# Tuning an antibody against a bacterial DUF1330 protein

The surface this antibody covers is mostly helical. One stretch of the target presents arginine, glutamine, lysine and tyrosine side chains, and another adds an alanine, a proline and a pair of glutamates. The patch belongs to a bacterial DUF1330 domain-containing protein, and the binder is an antibody Fv, made of a VH and a VL domain.

Target sequence: MAEDNERGYIYVEIEVTDPDNYRAHYMSRSTPAVQKYGGRFLVRGGEYTAASGDPGSNRIVILEFDSYDQALAFYQSPEYQEAMTHRNKYSVCHRYTIHRGSA

Starting design: VH: QVQLVQSGAEVKKPGSSVKVSCKASGYNFLYYNIHWVRQAPGQGLEWMGWILPLFSRTQYNEKFKGRVTITADKSTSTAYMELSSLRSEDTAVYYCARDLFALDYWGQGTTVTVSS VL: DIQMTQSPSSLSASVGDRVTITCKASQNEFILLAWYQQKPGKAPKSLISSISGLQSGVPSRFSGSGSGTDFTLTISSLQPEDFATYFCQQQFNMIFTFGQGTKVEIK

A model of the two together, with the target as the first chain:
Amino acid sequence: MAEDNERGYIYVEIEVTDPDNYRAHYMSRSTPAVQKYGGRFLVRGGEYTAASGDPGSNRIVILEFDSYDQALAFYQSPEYQEAMTHRNKYSVCHRYTIHRGSA
Amino acid sequence: QVQLVQSGAEVKKPGSSVKVSCKASGYNFLYYNIHWVRQAPGQGLEWMGWILPLFSRTQYNEKFKGRVTITADKSTSTAYMELSSLRSEDTAVYYCARDLFALDYWGQGTTVTVSS
Amino acid sequence: DIQMTQSPSSLSASVGDRVTITCKASQNEFILLAWYQQKPGKAPKSLISSISGLQSGVPSRFSGSGSGTDFTLTISSLQPEDFATYFCQQQFNMIFTFGQGTKVEIK
């Protein structure tokens, strides 16, 4: 029905300043947090092609959740809030947006 | 202070079912997974599954899939674990526990004895 | 499925001894490995989260370390209240696995 078409998405654009500690302390916490709240990585810092515009060089992450509310709950979760303290130490987050998906 | 309080001990016959409750207080029940873990006499800890109450999202240990059901009542902040088709080897203490990167708070345990 | 190999299964030690318990994970990826203490007739108590994160109220004589697949719980100077069974635990793809346990007994 309409709820089935209102998935939640998270777009992250992040500049990793300390890759080893980012992986060891942030990704180790954020990965299980995503999974606990039903999220899936659609893009996780993978290769991208400059098709138009300024391509940038930052790490891009795209997450999918079964609903917009689940994406919001993940962000607000105690697990992600703890993970974010490590993110802030080892990276610069340029954009973190939570989107209601289209029908 | 976080507290998990479980229902009392049960004596059951083989083939029956048991439903153990776990009432949570002192934190936002909806945002933390509740796990169920059992321990047979003289044995180690065995993970059974978890629920995220906010969305009733669950995952189960494959060993128990088909026999275990974990539910949550948001209005009473209570999680439940129901184990069906009981056998003598299901005799154990059953614990609920809250999850924040570890099982940081545990219920007192519920002894379930399965005997003919 | 994920498996944890914990060793030793039991050990005898005296008050004041340094005690080391190890766990080996079956997976090589990142791990938020946890350690628990359990006394007879009691629920487990969380000691360490995230490999080395000491839980609130846990004495500083407890420490955790490790990387890759090899993890260690250390009790730097065993106290009378530390005679108990210890379990490690990891998660992978939201499946949770406990080690077999290590019983620490008085010598």
């Amino acid at each position: 029905m309409a709820e089935d078409n209102e998935r939640g998405y998270i777009y992250v654009e992040i500049e990793v300043t300390d890759p080893d500690n980012y992986r060891a302390h942030y990704m180790s916490r954020s990965t299980p947090a995503v999974q606990k709240y039903g999220g899936r990585f659609l893009v996780r810092g993978g290769e991208y092609t400059a098709a138009s515009g300024d391509p940038g060089s930052n790490r891009i992450v795209i997450l999918e959740f079964d609903s917009y509310d689940q994406a919001l709950a993940f962000y607000q979760s105690p697990e992600y809030q703890e993970a974010m303290t490590h993110r802030n130490k080892y990276s610069v987050c340029h954009r973190y947006t939570i989107h209601r998906g289209s029908a | 202070q976080v507290q998990l309080v479980q229902s009392g001990a049960e004596v059951k016959k083989p083939g029956s079912s048991v439903k153990v409750s776990c009432k949570a207080s002192g934190y936002n029940f909806l945002y933390y997974n509740i796990h169920w873990v059992r321990q047979a006499p003289g044995q180690g800890l065995e993970w059974m599954g978890w629920i995220l109450p906010l969305f009733s999202r669950t995952q189960y240990n494959e060993k128990f899939k088909g026999r275990v059901t974990i539910t949550a009542d948001k209005s009473t902040s209570t999680a439940y674990m129901e184990l069906s088709s009981l056998r003598s080897e299901d005799t154990a203490v059953y614990y609920c526990a809250r999850d924040l990167f570890a099982l940081d708070y545990w219920g007192q345990g519920t002894t379930v004895t399965v005997s003919s | 499925d994920i498996q944890m190999t914990q060793s030793p299964s039991s050990l005898s030690a005296s008050v004041g001894d340094r005690v080391t318990i190890t766990c080996k994970a079956s997976q090589n990826e990142f791990i938020l490995l946890a350690w628990y203490q359990q006394k007879p007739g009691k629920a487990p108590k969380s000691l360490i989260s995230s490999i080395s994160g000491l839980q609130s109220g846990v004495p500083s004589r407890f420490s955790g370390s490790g990387s890759g697949t090899d993890f260690t719980l250390t009790i730097s100077s065993l106290q009378p209240e530390d005679f108990a069974t210890y379990f490690c635990q990891q998660q992978f793809n939201m499946i949770f696995t406990f080690g077999q346990g290590t019983k620490v007994e008085i010598k």

All the contacts and outcomes described here come from evaluating the interfaces of computed structures, not from experiments. Each variant is compared with the parent, meaning the best design so far. Antibody residues carry a VH or VL label and are numbered sequentially along each chain; residues without that label belong to the target.

## 1. VL S50Q

VL Ser50, in CDR-L2, only grazes the target's Arg29. Replacing it with the longer glutamine sharply decreases predicted affinity.

The variant has no reliable binding pose, so its contacts cannot be read. There may be too little room here for a longer side chain.

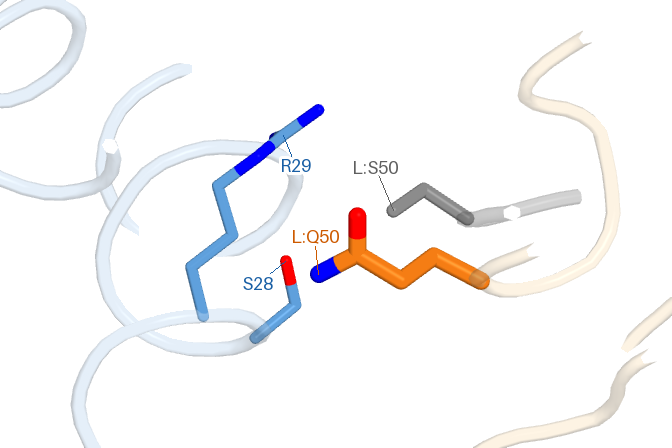
VL S50Q near Ser28 and Arg29, with the old side chain in gray, the new one in orange and target residues in blue. These views use one predicted model apiece and draw its polar contacts as dashes; the text follows the consensus of the predictions, so the two can differ.

## 2. VL F30Y

This mutation adds a hydroxyl to VL Phe30, a CDR-L1 residue that rests against Thr31. Predicted affinity falls steeply.

The complex can no longer be modelled with confidence. One possibility is that the hydroxyl has to shed water without finding a hydrogen-bond partner in return.

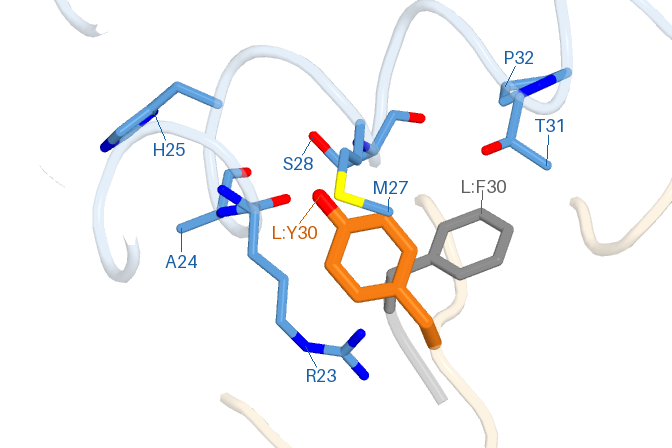
VL F30Y overlaid on the parent's pose, near target residues including Met27, Ser28 and Thr31.

## 3. VH F55Y

In CDR-H2, VH Phe55 lies against Gln70 and Ala73. Changing it to tyrosine brings a large decrease in predicted affinity.

No dependable pose emerges. Alanine's methyl group is a natural partner for a nonpolar ring, and tyrosine's longer, polar tip may fit this spot poorly.

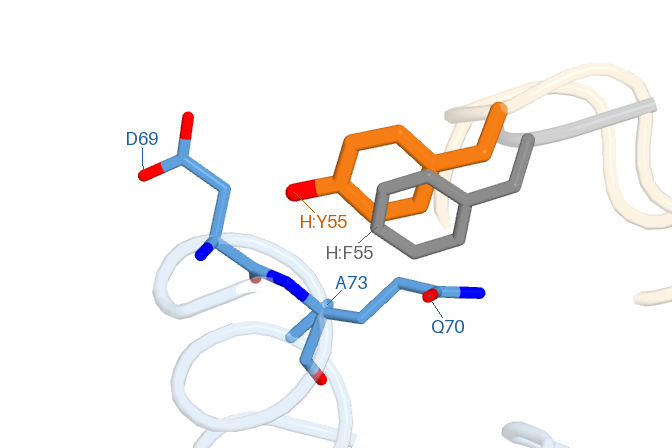
VH F55Y beside the target's Asp69, Gln70 and Ala73.

## 4. VH D99S

VH Asp99, in CDR-H3, forms a salt bridge with Lys36. With a small, neutral serine in its place, predicted affinity decreases greatly.

The variant's placement is uncertain, but serine cannot supply a negative charge. Leaving the lysine without this partner is the likely cost.

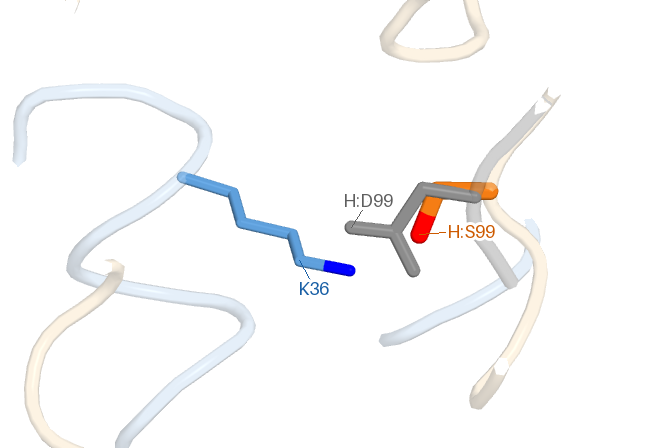
VH D99S overlaid on the parent's pose, with the target's Lys36.

## 5. VH F55H

Histidine now replaces VH Phe55, offering a smaller, more polar ring to Gln70 and Ala73. The result is a steep drop in predicted affinity.

As with tyrosine, there is no trustworthy pose to inspect. Together, the two mutations suggest that being aromatic is not enough here and that the ring should also be nonpolar.

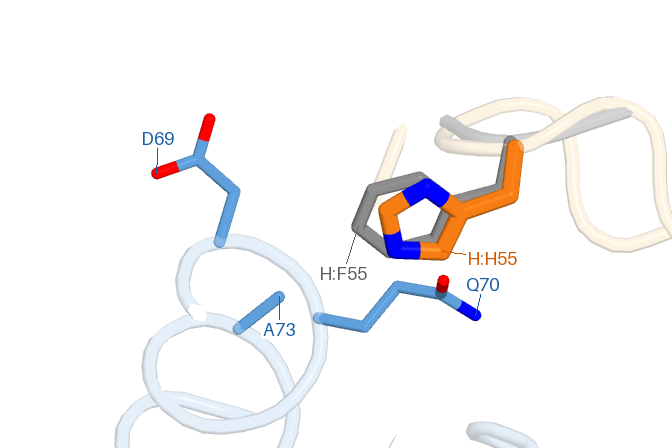
VH F55H overlaid on the parent's pose, near the target's Asp69, Gln70 and Ala73.

## 6. VL F30G

Mutating VL Phe30 to glycine removes the side chain that meets Thr31. Predicted affinity ends up far below the parent's.

The binding geometry is unresolved. Glycine gives up packing surface and makes a loop more flexible, and either could contribute to the loss.

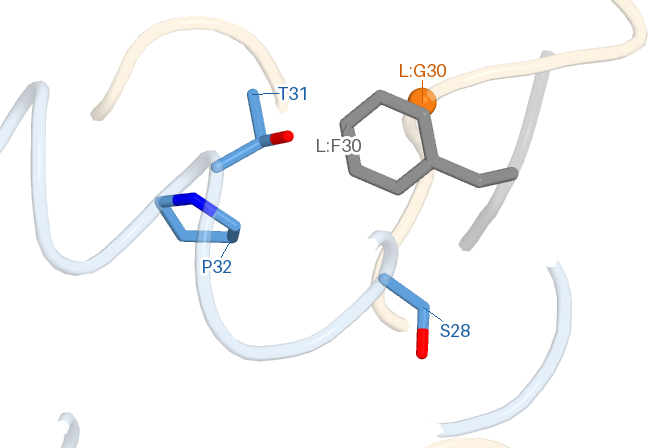
VL F30G with the target's Ser28, Thr31 and Pro32.

## 7. VL M94Y

VL Met94, in CDR-L3, nestles against Gln35 and Lys36. Substituting tyrosine decreases predicted affinity.

The tyrosine still touches Gln35 but loses Lys36. A flexible methionine can probably follow these long side chains more closely than a rigid ring can. The starting design remains the parent.

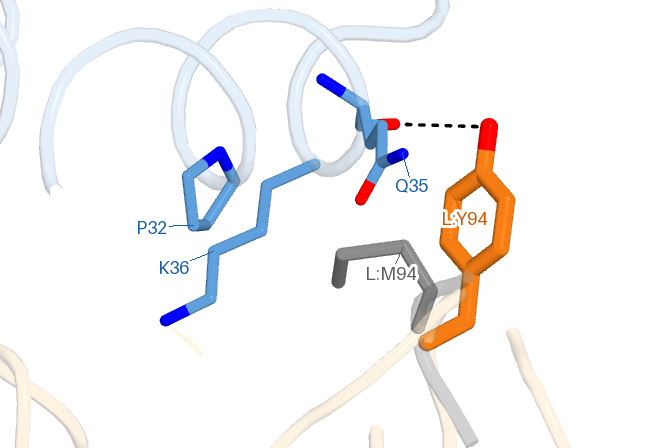
VL M94Y beside the target's Pro32, Gln35 and Lys36.

## 8. VH L100F

VH Leu100, in CDR-H3, sits against Pro78 and Glu79. When it becomes phenylalanine, predicted affinity increases sharply.

The ring keeps both neighbors and also reaches Glu82. Aromatic faces pair well with proline and can cover the carbon stems of glutamates, so broader packing probably explains the gain. This variant becomes the parent.

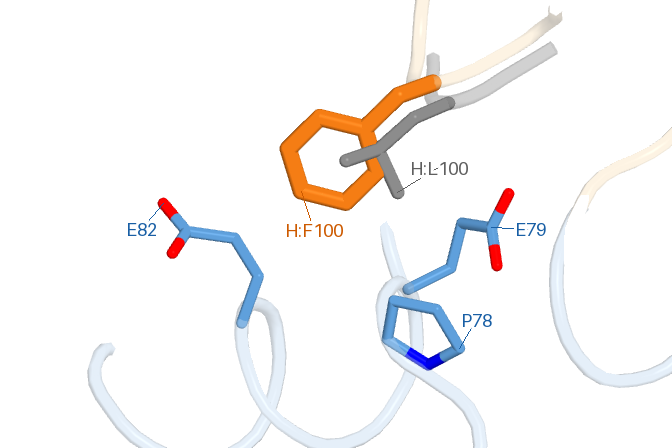
VH L100F with the target's Pro78, Glu79 and Glu82.

## 9. VH N33D

VH Asn33, in CDR-H1, touches Lys36. Aspartate has nearly the same shape but carries a negative charge. Predicted affinity increases with this swap.

VH Asp33 keeps the packing and adds a salt bridge to Lys36, which appears to outweigh the like charge of nearby Glu79. Elsewhere, VH Trp50 now meets Lys36, the VH Asp99 salt bridge and the VL Phe30 contact with Thr31 reappear, and VH Tyr31 loses a backbone hydrogen bond to Lys36. The new parent carries both VH L100F and VH N33D.

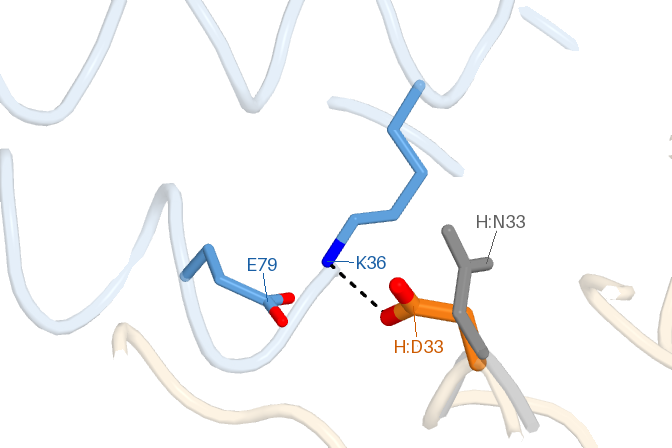
VH N33D with the target's Lys36 and Glu79.

## 10. VL M94N

In the current parent, VL Met94 contacts Pro32, Gln35 and Lys36. Exchanging it for the shorter, polar asparagine leaves predicted affinity essentially unchanged.

Asparagine touches Pro32 and hydrogen-bonds to its backbone and to Gln35. However, it lets go of Lys36, while VH Tyr31 loses Gln76 and VL Phe30 loses Thr31. The gains and losses seem to cancel, and the mutation is not kept.

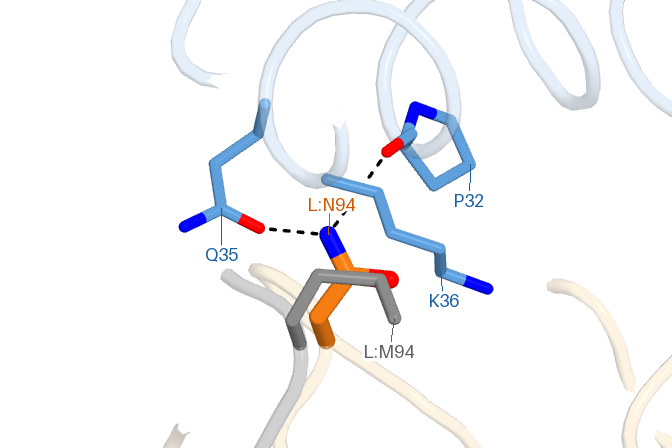
VL M94N near the target's Pro32, Gln35 and Lys36.

## 11. VH L52D

VH Leu52, in CDR-H2, leans on Lys36 and Tyr37. Aspartate here would put another negative charge near the lysine. Predicted affinity decreases by a wide margin.

No convincing pose is found. Lys36 already pairs with VH Asp33 and VH Asp99, so a further acid may crowd like charges together while sacrificing leucine's nonpolar packing.

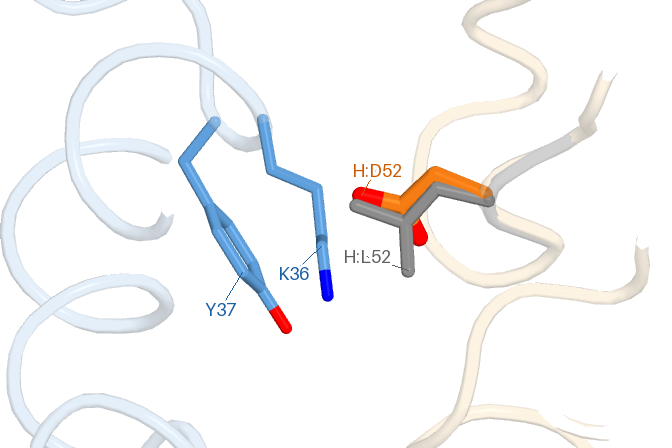
VH L52D overlaid on the parent's pose, with the target's Lys36 and Tyr37.

## 12. VH D99E

VH Asp99 pairs with Lys36 and lies close to the like-charged Glu79. Glutamate keeps the charge and extends the side chain by one carbon. Predicted affinity goes down.

The salt bridge survives, and neither this residue nor VH Asp33 now sits close to Glu79, so the contacts do not explain the loss. Perhaps the longer side chain fits only with some strain.

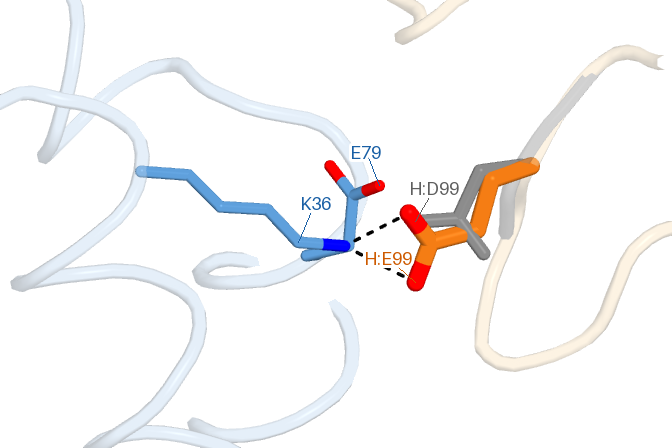
VH D99E beside the target's Lys36 and Glu79.

## 13. VH F101K

VH Phe101, in CDR-H3, lies against Arg29, Glu79 and Glu82. Lysine brings a positive charge to this mixed neighborhood. A large decrease in predicted affinity follows.

The lysine touches only Glu82 and forms no salt bridge. VL Ser50 gains a hydrogen bond to Arg29, but VH Tyr31 loses Ala73 and Gln76. Despite their charges, the residues around VH Phe101 seem to serve mainly as a packing surface for its ring.

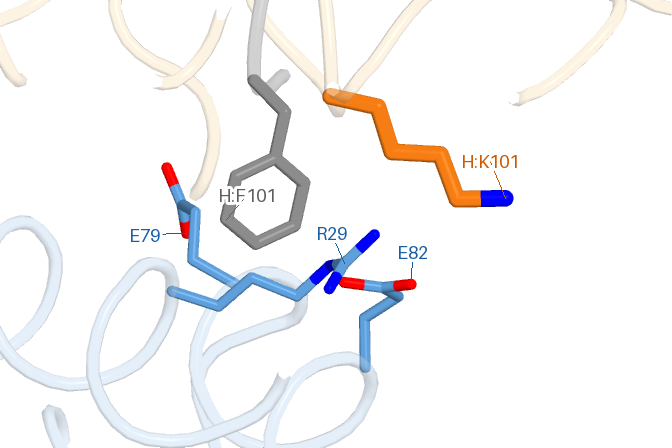
VH F101K among the target's Arg29, Glu79 and Glu82.

## 14. VH Y31W

VH Tyr31, in CDR-H1, covers Ala73, Gln76, Ser77 and Pro78, and hydrogen-bonds to Gln76. With the larger tryptophan, predicted affinity stays about level.

Tryptophan retains that packing and reaches Tyr37, but the hydrogen bond disappears, as does the contact between VL Phe30 and Thr31. It looks like an even trade, and the parent keeps its tyrosine.

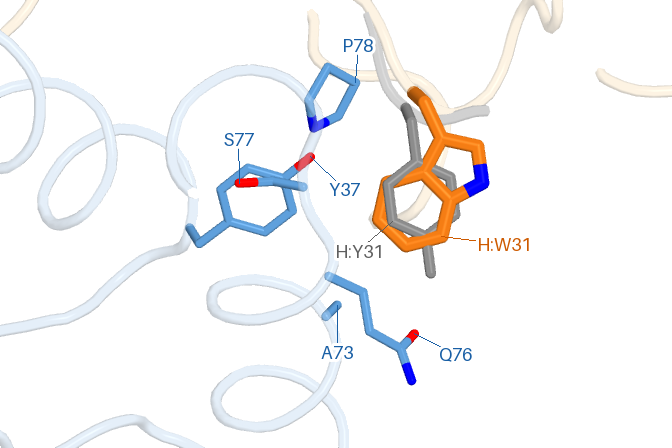
VH Y31W with the target's Tyr37, Ala73, Gln76, Ser77 and Pro78.

## 15. VH L52F

Phenylalanine replaces VH Leu52, setting a larger nonpolar group against Lys36 and Tyr37. This decreases predicted affinity substantially.

The ring touches the same residues, but other contacts shift. VH Tyr31 loses Ala73 and Gln76 while gaining a backbone hydrogen bond to Lys36, and VL Phe30 picks up Arg44. The extra bulk may nudge the antibody into a poorer overall fit.

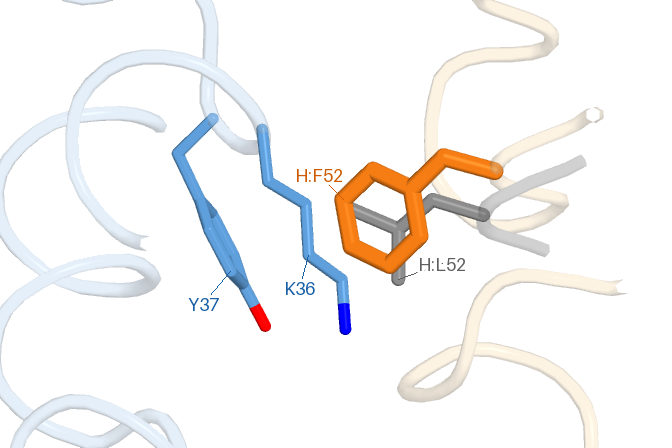
VH L52F beside the target's Lys36 and Tyr37.

## 16. VL N93A

VL Asn93, in CDR-L3, hydrogen-bonds to Gln35. Trimming it to alanine makes little difference to predicted affinity.

Alanine only brushes Gln35, and VH Leu52 loses its contact with Lys36. The hydrogen bond may be worth little because water can satisfy the same groups. The mutation is not carried forward.

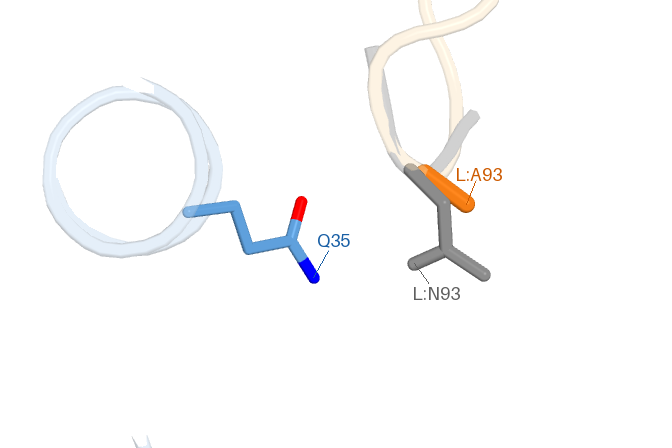
VL N93A next to the target's Gln35.

## The resulting design

The best design combines VH L100F and VH N33D. Its predicted affinity is far higher than that of the starting antibody, and its interface is modelled with confidence.

Final design: VH: QVQLVQSGAEVKKPGSSVKVSCKASGYNFLYYDIHWVRQAPGQGLEWMGWILPLFSRTQYNEKFKGRVTITADKSTSTAYMELSSLRSEDTAVYYCARDFFALDYWGQGTTVTVSS VL: DIQMTQSPSSLSASVGDRVTITCKASQNEFILLAWYQQKPGKAPKSLISSISGLQSGVPSRFSGSGSGTDFTLTISSLQPEDFATYFCQQQFNMIFTFGQGTKVEIK

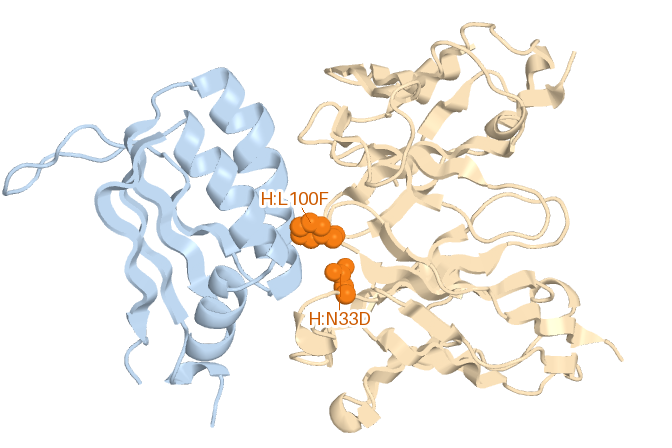
The whole final complex, with the target in pale blue, the antibody in pale orange and the side chains of VH Asp33 and VH Phe100 as orange spheres.

## What this target wants from a binder

The predictions favor aromatic packing on the helix bearing Pro78, Glu79 and Glu82. Phenylalanine does much better than leucine at VH 100, and much better than lysine at VH 101, despite the nearby acids.

They also favor short acidic side chains around Lys36, supplied by VH Asp33 and VH Asp99. Both charge and length appear to matter at VH 99, where serine and glutamate each lower predicted affinity. Nearby, VH 52 is best served by a medium-sized, nonpolar leucine, with either an acid or a bulkier ring proving costly.

Among the residues tried, plain phenylalanine is preferred at VH 55 and VL 30, and the small serine at VL 50. There is more freedom elsewhere: VH 31 accepts tyrosine or tryptophan, VL 93 asparagine or alanine, and VL 94 methionine or asparagine, though tyrosine does worse there.

The predictions argue against adding polarity to the rings at VH 55 and VL 30, stripping away the VL 30 side chain, or enlarging VH 52 and VL 50. They also discourage trading a nonpolar contact for a charge simply because an opposite charge is near. The added charge they reward, at VH 33, preserves the shape of a polar residue that already touches its partner.